Point mutations in a minibinder against a virion structural protein

The target is a virion structural protein, or possibly one domain of it: MATGTLATVARKFHHDLVHYVSTPVAYTTLTGTIGTVPAGALVVDAGFVVTTPFAGVTPQTIDMGTAADPDGFATALVITAAGLKAADELATSDDLYIATDTTLTYTLSAGATVSAGAGYAFVAYIIANRGA

The starting design is a minibinder of 67 residues: SHLYVSEAEFQRAMREIERLADPGDEEAQMYMMWFRRLWKMIPGLPSGRRALFEVMMLLIELLRRQQ

The two are predicted to dock like this:
Amino acid sequence: MATGTLATVARKFHHDLVHYVSTPVAYTTLTGTIGTVPAGALVVDAGFVVTTPFAGVTPQTIDMGTAADPDGFATALVITAAGLKAADELATSDDLYIATDTTLTYTLSAGATVSAGAGYAFVAYIIANRGA
Amino acid sequence: SHLYVSEAEFQRAMREIERLADPGDEEAQMYMMWFRRLWKMIPGLPSGRRALFEVMMLLIELLRRQQ
């Protein structure tokens, strides 16, 4: 088999073309910024990794999106069990193309007493190099 | 001028990626799956499809350098 399989080389250009924004999230902070995504970007993935299950009187959820559409990537995504929770709104076409530099946000569900919870929100995007 | 990307141009770029990448290139296959989704989900506004096409051209250039 050839030593230079494209899987090996492709892992390098994958790192160069795919970009991530992410932020830690704890139950103590109900809203926050995931990161800023530059104009021209195309969203390819999003989700929330639960490291400590969120606990409260009602099931805890997270919205992910933009200021204009705060749940455009994920609507009431349930975060009460550990592990990866995939965003459920990526098929919403108007939010996948980022026309202007855009700050992405999360919102934890409001309501009943919350006593635990931690994780990371992330969004992955691809973009042509804007420099050259 | 306006830089519309036609269905034919999109499909030609997809075939070029497939031709340049080995069948077992998992990352190239992942990009092709993303490109198909983005092409279908981005509405007919030309700027979004042009941005997608520019990423496709960048990937093609990277693959050609590996030949």
């Amino acid at each position: 088999m050839a030593t230079g399989t494209l899987a090996t080389v492709a892992r390098k250009f994958h790192h160069d073309l795919v970009h991530y924004v992410s932020t830690p999230v704890a139950y103590t902070t109900l809203t926050g910024t995931i990161g800023t995504v530059p104009a021209g970007a195309l969203v390819v993935d999003a989700g929330f990794v639960v490291t400590t299950p969120f606990a409260g009187v009602t099931p805890q959820t997270i919205d992910m999106g933009t200021a204009a559409d705060p749940d455009g990537f994920a609507t009431a995504l349930v975060i009460t069990a550990a592990g990866l929770k995939a965003a459920d709104e990526l098929a919403t076409s108007d939010d996948l193309y980022i026309a202007t530099d855009t700050t992405l946000t999360y919102t934890l569900s409001a309501g009943a007493t919350v006593s635990a919870g931690a994780g990371y929100a992330f969004v992955a995007y691809i973009i042509a190099n804007r420099g050259a | 001028s306006h830089l519309y990307v036609s269905e034919a141009e999109f499909q030609r770029a997809m075939r070029e990626i497939e031709r340049l990448a080995d069948p077992g290139d998992e990352e190239a296959q992942m990009y092709m799956m993303w490109f198909r989704r983005l092409w279908k989900m981005i509405p007919g506004l030309p700027s979004g499809r042009r941005a997608l096409f520019e990423v496709m051209m960048l990937l093609i250039e990277l693959l050609r350098r590996q030949q």

The site combines hydrophobic strand residues of the target, including V18, L42, V44 and I126, with loops that carry F13, H14, L17, L96, Y97 and A128. The binder meets it with its second and third helices. All structures and outcomes here are computed, and none has been tested by experiment. Each step mutates the incumbent, the best design so far, and is compared with it.

Step 1 makes L58->F in helix 3, where the leucine rests against target L17. Once it is introduced, predicted binding is neither tighter nor weaker, and the incumbent stays. The phenylalanine keeps that contact, while binder L62 and L63 lose theirs with target L17 and F13. The ring seems to fit without adding anything overall.

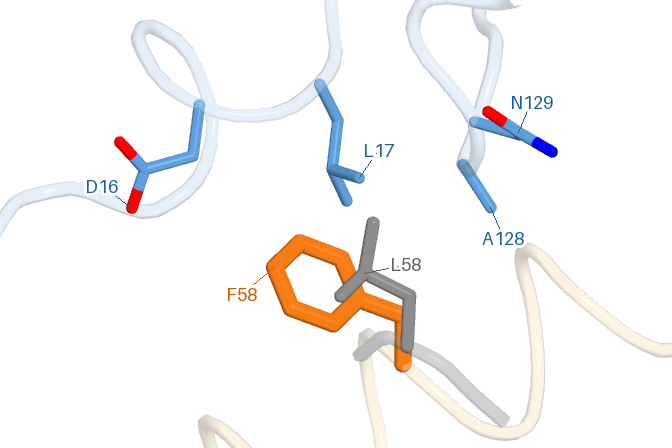
L58->F near target D16, L17, A128 and N129, with the old side chain gray, the new one orange and target residues blue. Dashes in these pictures mark polar contacts in a single prediction; the text goes by what most predictions agree on, which may be fewer bonds.

Step 2 pairs D25->S, at a loop position with no stable target contact, with Y31->S in helix 2, where the tyrosine touches target F13, H14, L17 and V18. The predicted interface is far worse than the incumbent's. The variant cannot be placed reliably on the target. Loss of the broad aromatic surface is the likelier cause, though neither mutation is tested alone.

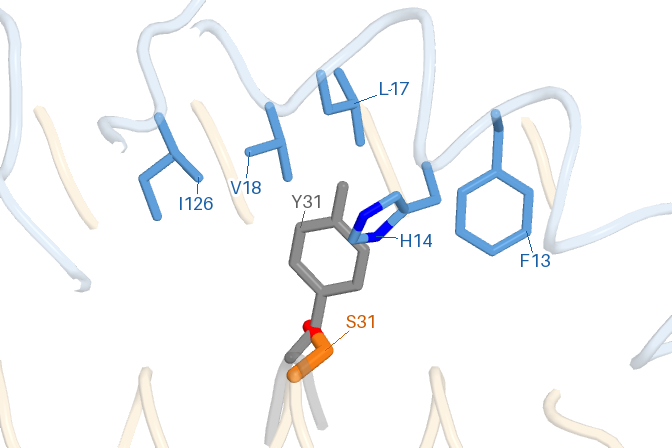
Y31->S overlaid on the earlier pose, with target F13, H14, L17, V18 and I126.

Step 3 combines D25->L in the same loop with M30->H, whose methionine lies against target H14. If the binder takes on both, its engagement is expected to be severely impaired. No dependable binding mode emerges. An exposed leucine or the loss of flexible methionine packing could be responsible.

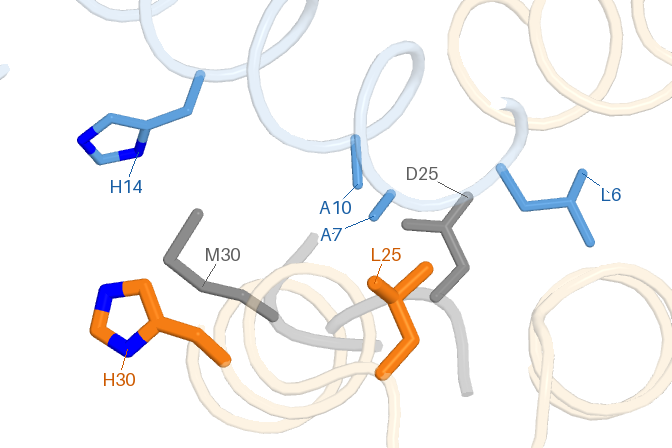
D25->L and M30->H near target L6, A7, A10 and H14.

Step 4 makes E54->F in helix 3, where the glutamate only grazes target A128. Here the mutation sharply lowers predicted binding, and the binder's placement becomes uncertain. So light a contact does not explain the loss, although a bulky ring may be hard to accommodate.

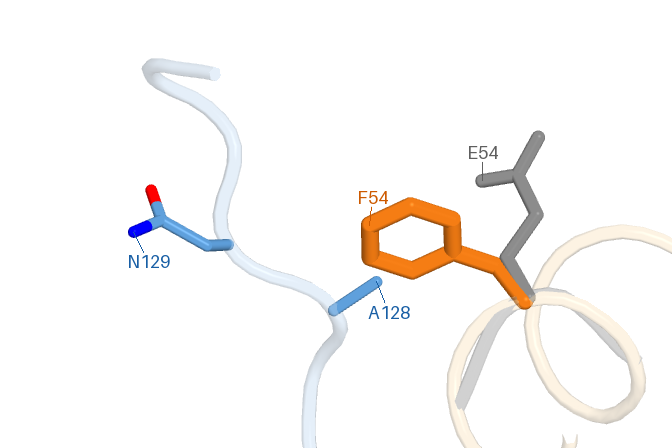
E54->F overlaid on the earlier pose, with target A128 and N129.

Step 5 makes L52->F, replacing a helix 3 leucine seated on target L42. The mutation is expected to weaken binding greatly. No well-defined complex results, which suggests that the space against this strand suits leucine better than a larger, rigid ring.

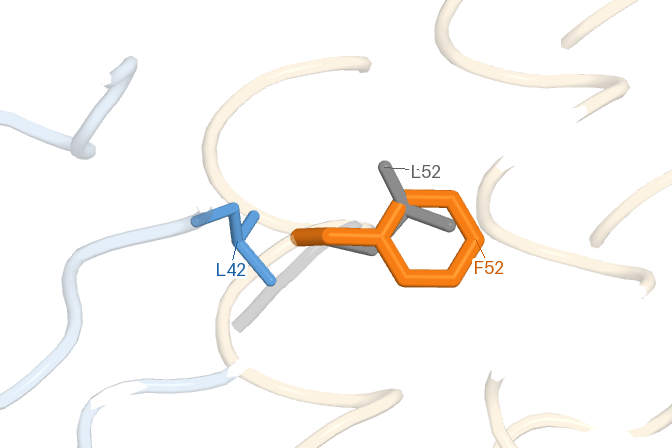
L52->F overlaid on the earlier pose, with target L42.

Step 6 makes A51->N, where the alanine meets target Y97. By prediction, the mutant should bind far less avidly than the incumbent. It has no reliable orientation on the target. A methyl group can sit close to an aromatic ring, whereas asparagine probably needs more room and hydrogen-bond partners.

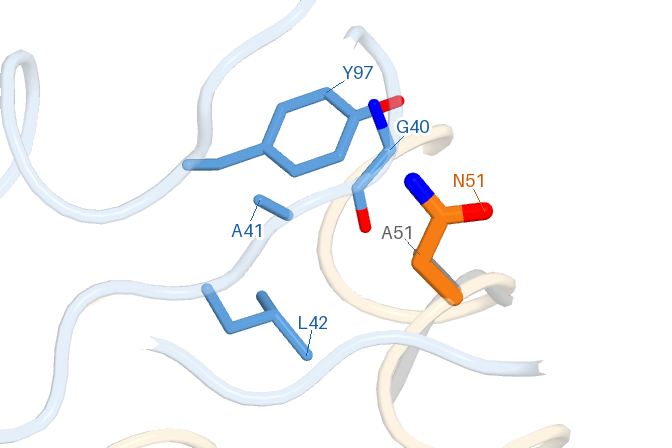
A51->N overlaid on the earlier pose, with target G40, A41, L42 and Y97.

Step 7 combines F35->W and L52->V, at residues that touch target I126 and L42, respectively. Once both are introduced, the design becomes a much weaker predicted binder, with no trustworthy placement. Enlarging one side chain and shortening the other may spoil the fit over the strands, but their effects cannot be separated.

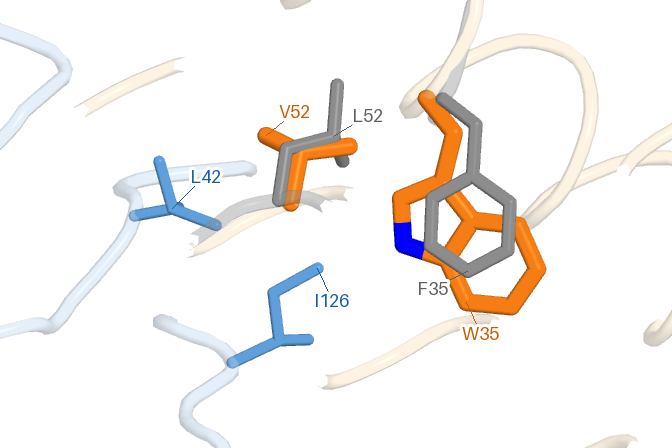
F35->W and L52->V overlaid on the earlier pose, with target L42 and I126.

Step 8, still on the starting design, makes S47->E in helix 3, where the serine scarcely reaches target Y97. The computed interface is better, and the variant becomes the incumbent. Both E47 and binder L45 now lie against target Y97, while binder Y31 loses contact with target H14. The longer side chain probably helps cover the tyrosine while leaving its charge in solvent.

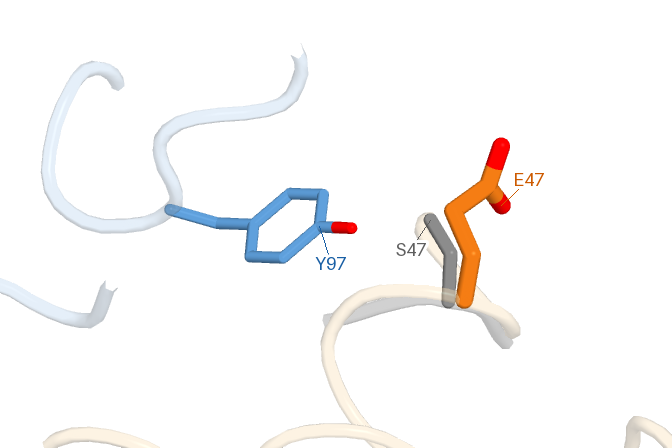
S47->E beside target Y97.

Step 9 joins F35->W, at the contact with target I126, to G48->V, whose glycine brushes target L42 and Y97. With this pair, modelled engagement is badly impaired, and no convincing complex forms. Both variants containing W35 fare poorly, which casts suspicion on the tryptophan, but valine could also crowd the interface.

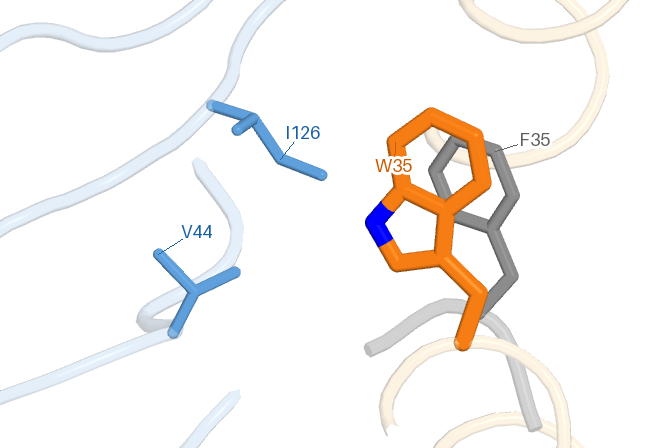
F35->W overlaid on the earlier pose, with target V44 and I126.

Step 10 makes G48->N alone, at the same light contact with target L42 and Y97. Here the mutation lowers predicted binding steeply and leaves the docking unresolved. The helix probably approaches the target too closely for a side chain of this size, which would also fit the valine result.

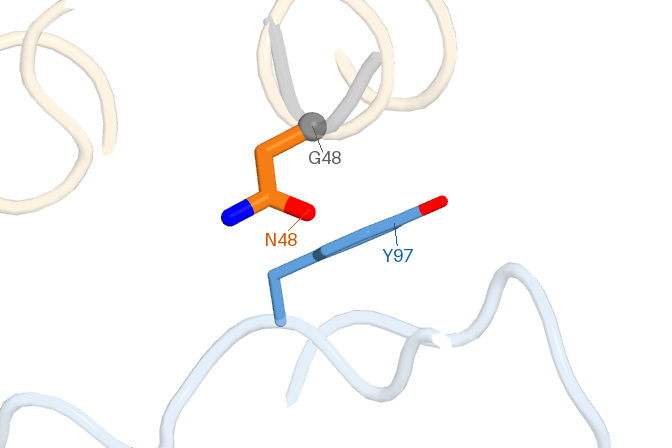
G48->N overlaid on the earlier pose, with target Y97.

Step 11 makes V55->T in helix 3, where the valine spans target I126, I127 and A128. The mutation is expected to weaken binding greatly. Threonine retains only the contact with target I126. Because the two side chains are so alike in shape, the likely cost is a hydroxyl replacing a methyl in a nonpolar setting.

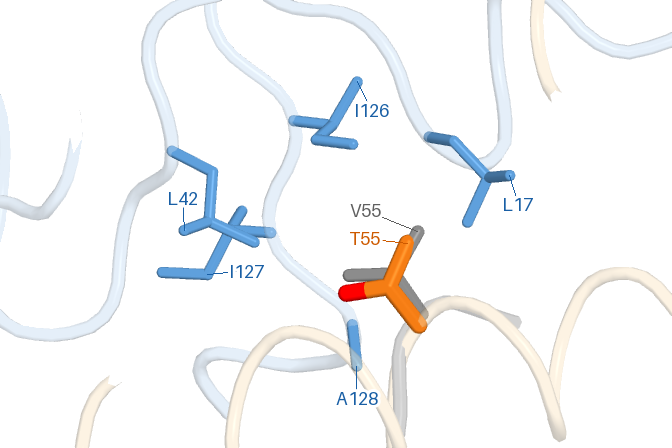
V55->T among target L17, L42, I126, I127 and A128.

Step 12 combines E27->I and L62->Q. The glutamate contacts target A10, F13 and H14 and hydrogen-bonds to the backbone of target K12, F13 and H14, while the leucine touches target L17. The mutant is predicted to bind about as well as the incumbent, which stays. I27 touches only target H14, Q62 still reaches target L17, and binder L45 leaves target Y97. The hydrogen bonds apparently add little, unless the two mutations offset each other.

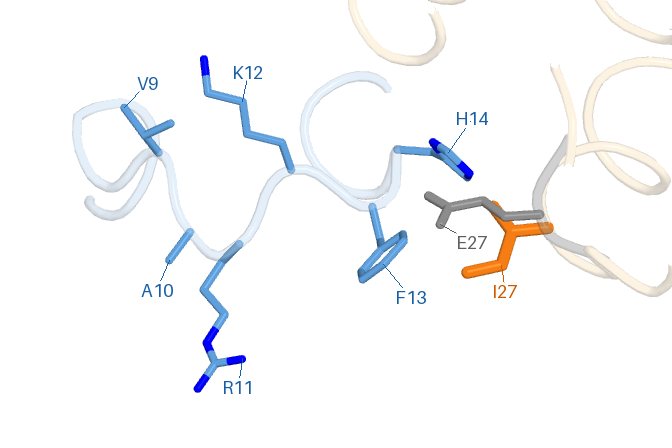
E27->I beside target V9, A10, R11, K12, F13 and H14.

Step 13 pairs D22->I, in a loop without lasting target contact, with L38->V in helix 2, where the leucine bridges target L42 and L96. Once they are introduced, the design becomes a weaker predicted binder. V38 reaches only target L42, and I22 stays clear of the target. Binder Y31 gains a hydrogen bond to the backbone of target V18, and binder E27 loses its bond to target F13. Valine's shorter reach is a plausible cause, though it is not isolated.

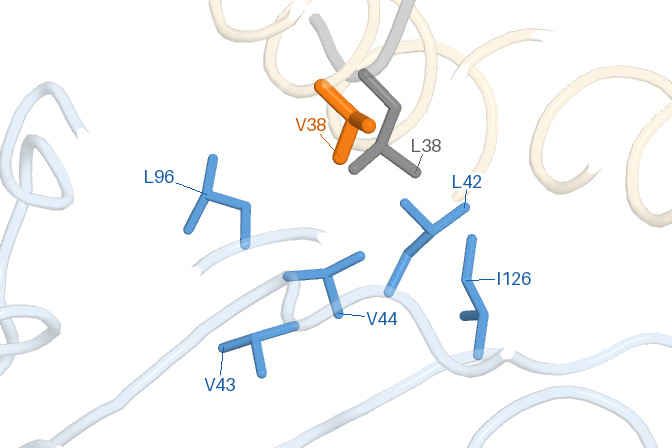
L38->V among target L42, V43, V44, L96 and I126.

Step 14 combines D22->E at that loop position with Y31->S, removing a ring that now touches target F13, L17 and V18. The predicted interface is far worse, with no settled binding mode. A second large loss with S31, this time beside a conservative mutation, strengthens the inference that the tyrosine matters.

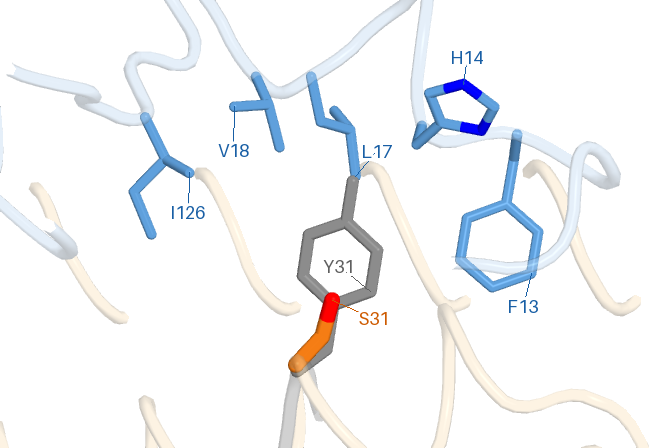
Y31->S overlaid on the earlier pose, with target F13, H14, L17, V18 and I126.

Step 15 makes M41->A and L58->E. The methionine contacts target A91, T92 and L96, and the leucine contacts target L17 and A128. If the binder takes on both, its engagement is expected to be enhanced, so both are carried forward. E58 keeps the leucine's contacts and adds target N129, hydrogen-bonding to its backbone. A41 only skims target A91, S93 and L96, while binder R37 comes against target A91. Binder L45 and L59 lose contact with target Y97 and L17, respectively, and binder E27 loses its bond to target F13. The gain may come from room made for R37, from the new hydrogen bond, or from both.

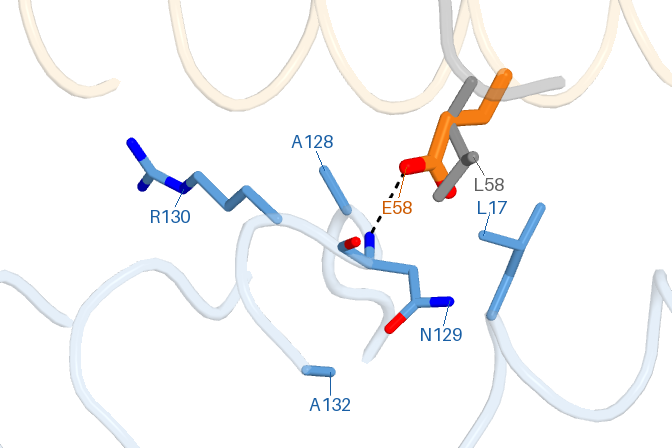
L58->E near target L17, A128, N129, R130 and A132.

Step 16 makes L62->A in helix 3, where the leucine now touches target H14. Here the mutation keeps predicted binding about steady and is not retained. Alanine makes no persistent target contact, so packing at this position appears dispensable.

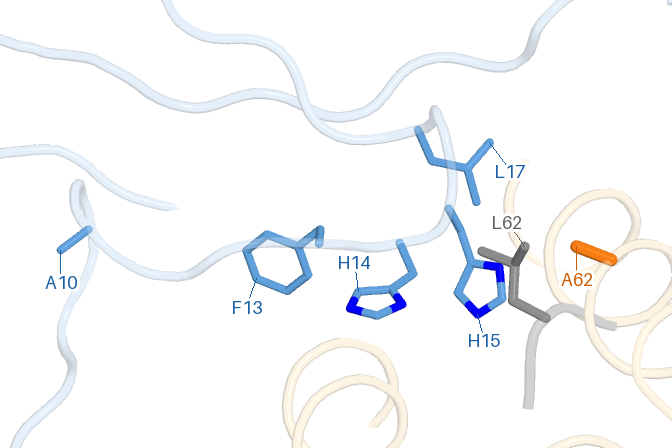
L62->A near target A10, F13, H14, H15 and L17.

Step 17 makes E58->T, replacing the glutamate that contacts target L17, A128 and N129 and bonds to the N129 backbone. The mutation is expected to leave binding much as it is, and E58 stays. Threonine touches only target L17, while binder E27 gains a bond to the backbone of target H14 and binder L59 regains target L17. Either these contacts compensate, or the bond to target N129 contributes little.

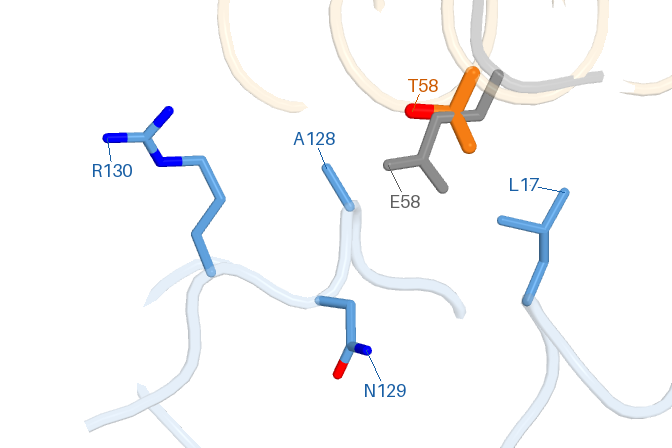
E58->T near target L17, A128, N129 and R130.

Step 18 makes L62->M, again at the contact with target H14. By prediction, the mutant should bind much as the incumbent does, and leucine stays. Methionine lies against target L17 instead, consistent with a tolerant position at the edge of the site.

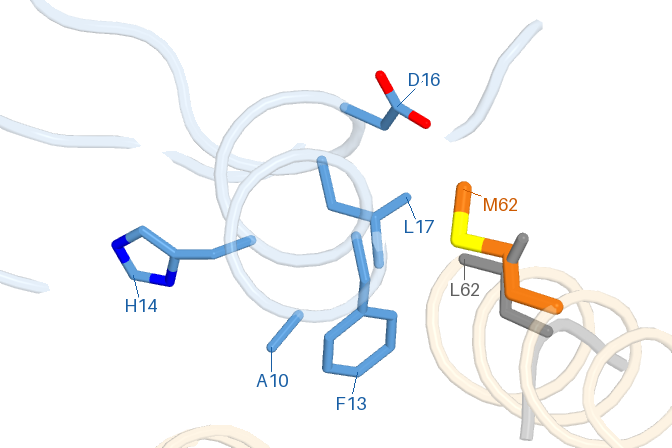
L62->M near target A10, F13, H14, D16 and L17.

Step 19 makes I42->T in a binder loop, where the isoleucine has marginal contact with target L42 and Y97. Once it is introduced, the design becomes a tighter predicted binder and the new incumbent. T42 has no stable target contact, but binder R37 gains target L96 and binder L45 returns to target Y97. The benefit is probably indirect, perhaps through a shift in the loop.

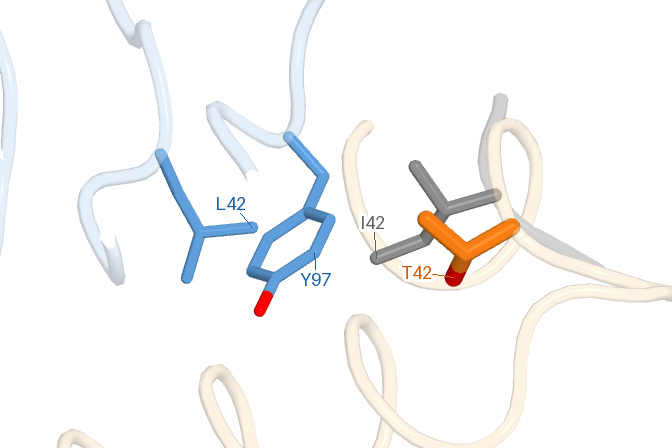
Binder I42->T near target L42 and Y97.

The best design overall carries M41->A, I42->T, S47->E and L58->E. Its interface is modelled with confidence, and it is predicted to bind far better than the start: SHLYVSEAEFQRAMREIERLADPGDEEAQMYMMWFRRLWKATPGLPEGRRALFEVMMELIELLRRQQ

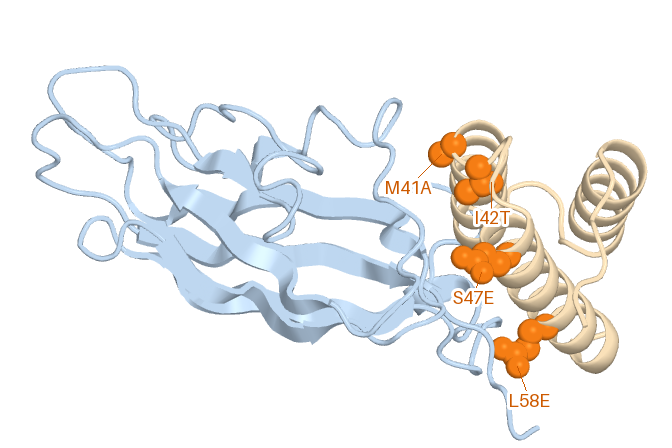
The final complex, with the target pale blue, the binder pale orange and side chains that differ from the start as orange spheres.

The predictions favor a closely fitted, largely nonpolar center. On the binder, this means an aromatic Y31 against target F13, L17 and V18, leucines at 38 and 52 on target L42, and a nonpolar V55 across target I126 to A128. Binder W34 and F35 also cover the strands, although W34 is never varied, and Y31, F35 and L38 are changed only in pairs. Around target Y97, the favored arrangement is small residues at binder positions 48 and 51, a longer glutamate at 47 and threonine in the nearby loop at 42. Alanine at 41 with glutamate at 58 is also favored, though positions 58 and 62 accept varied side chains. The predictions argue against added bulk at 48, 51 or 52, phenylalanine at 54, a polar group at 55 and, less certainly, tryptophan at 35 or shorter side chains at 31 and 38.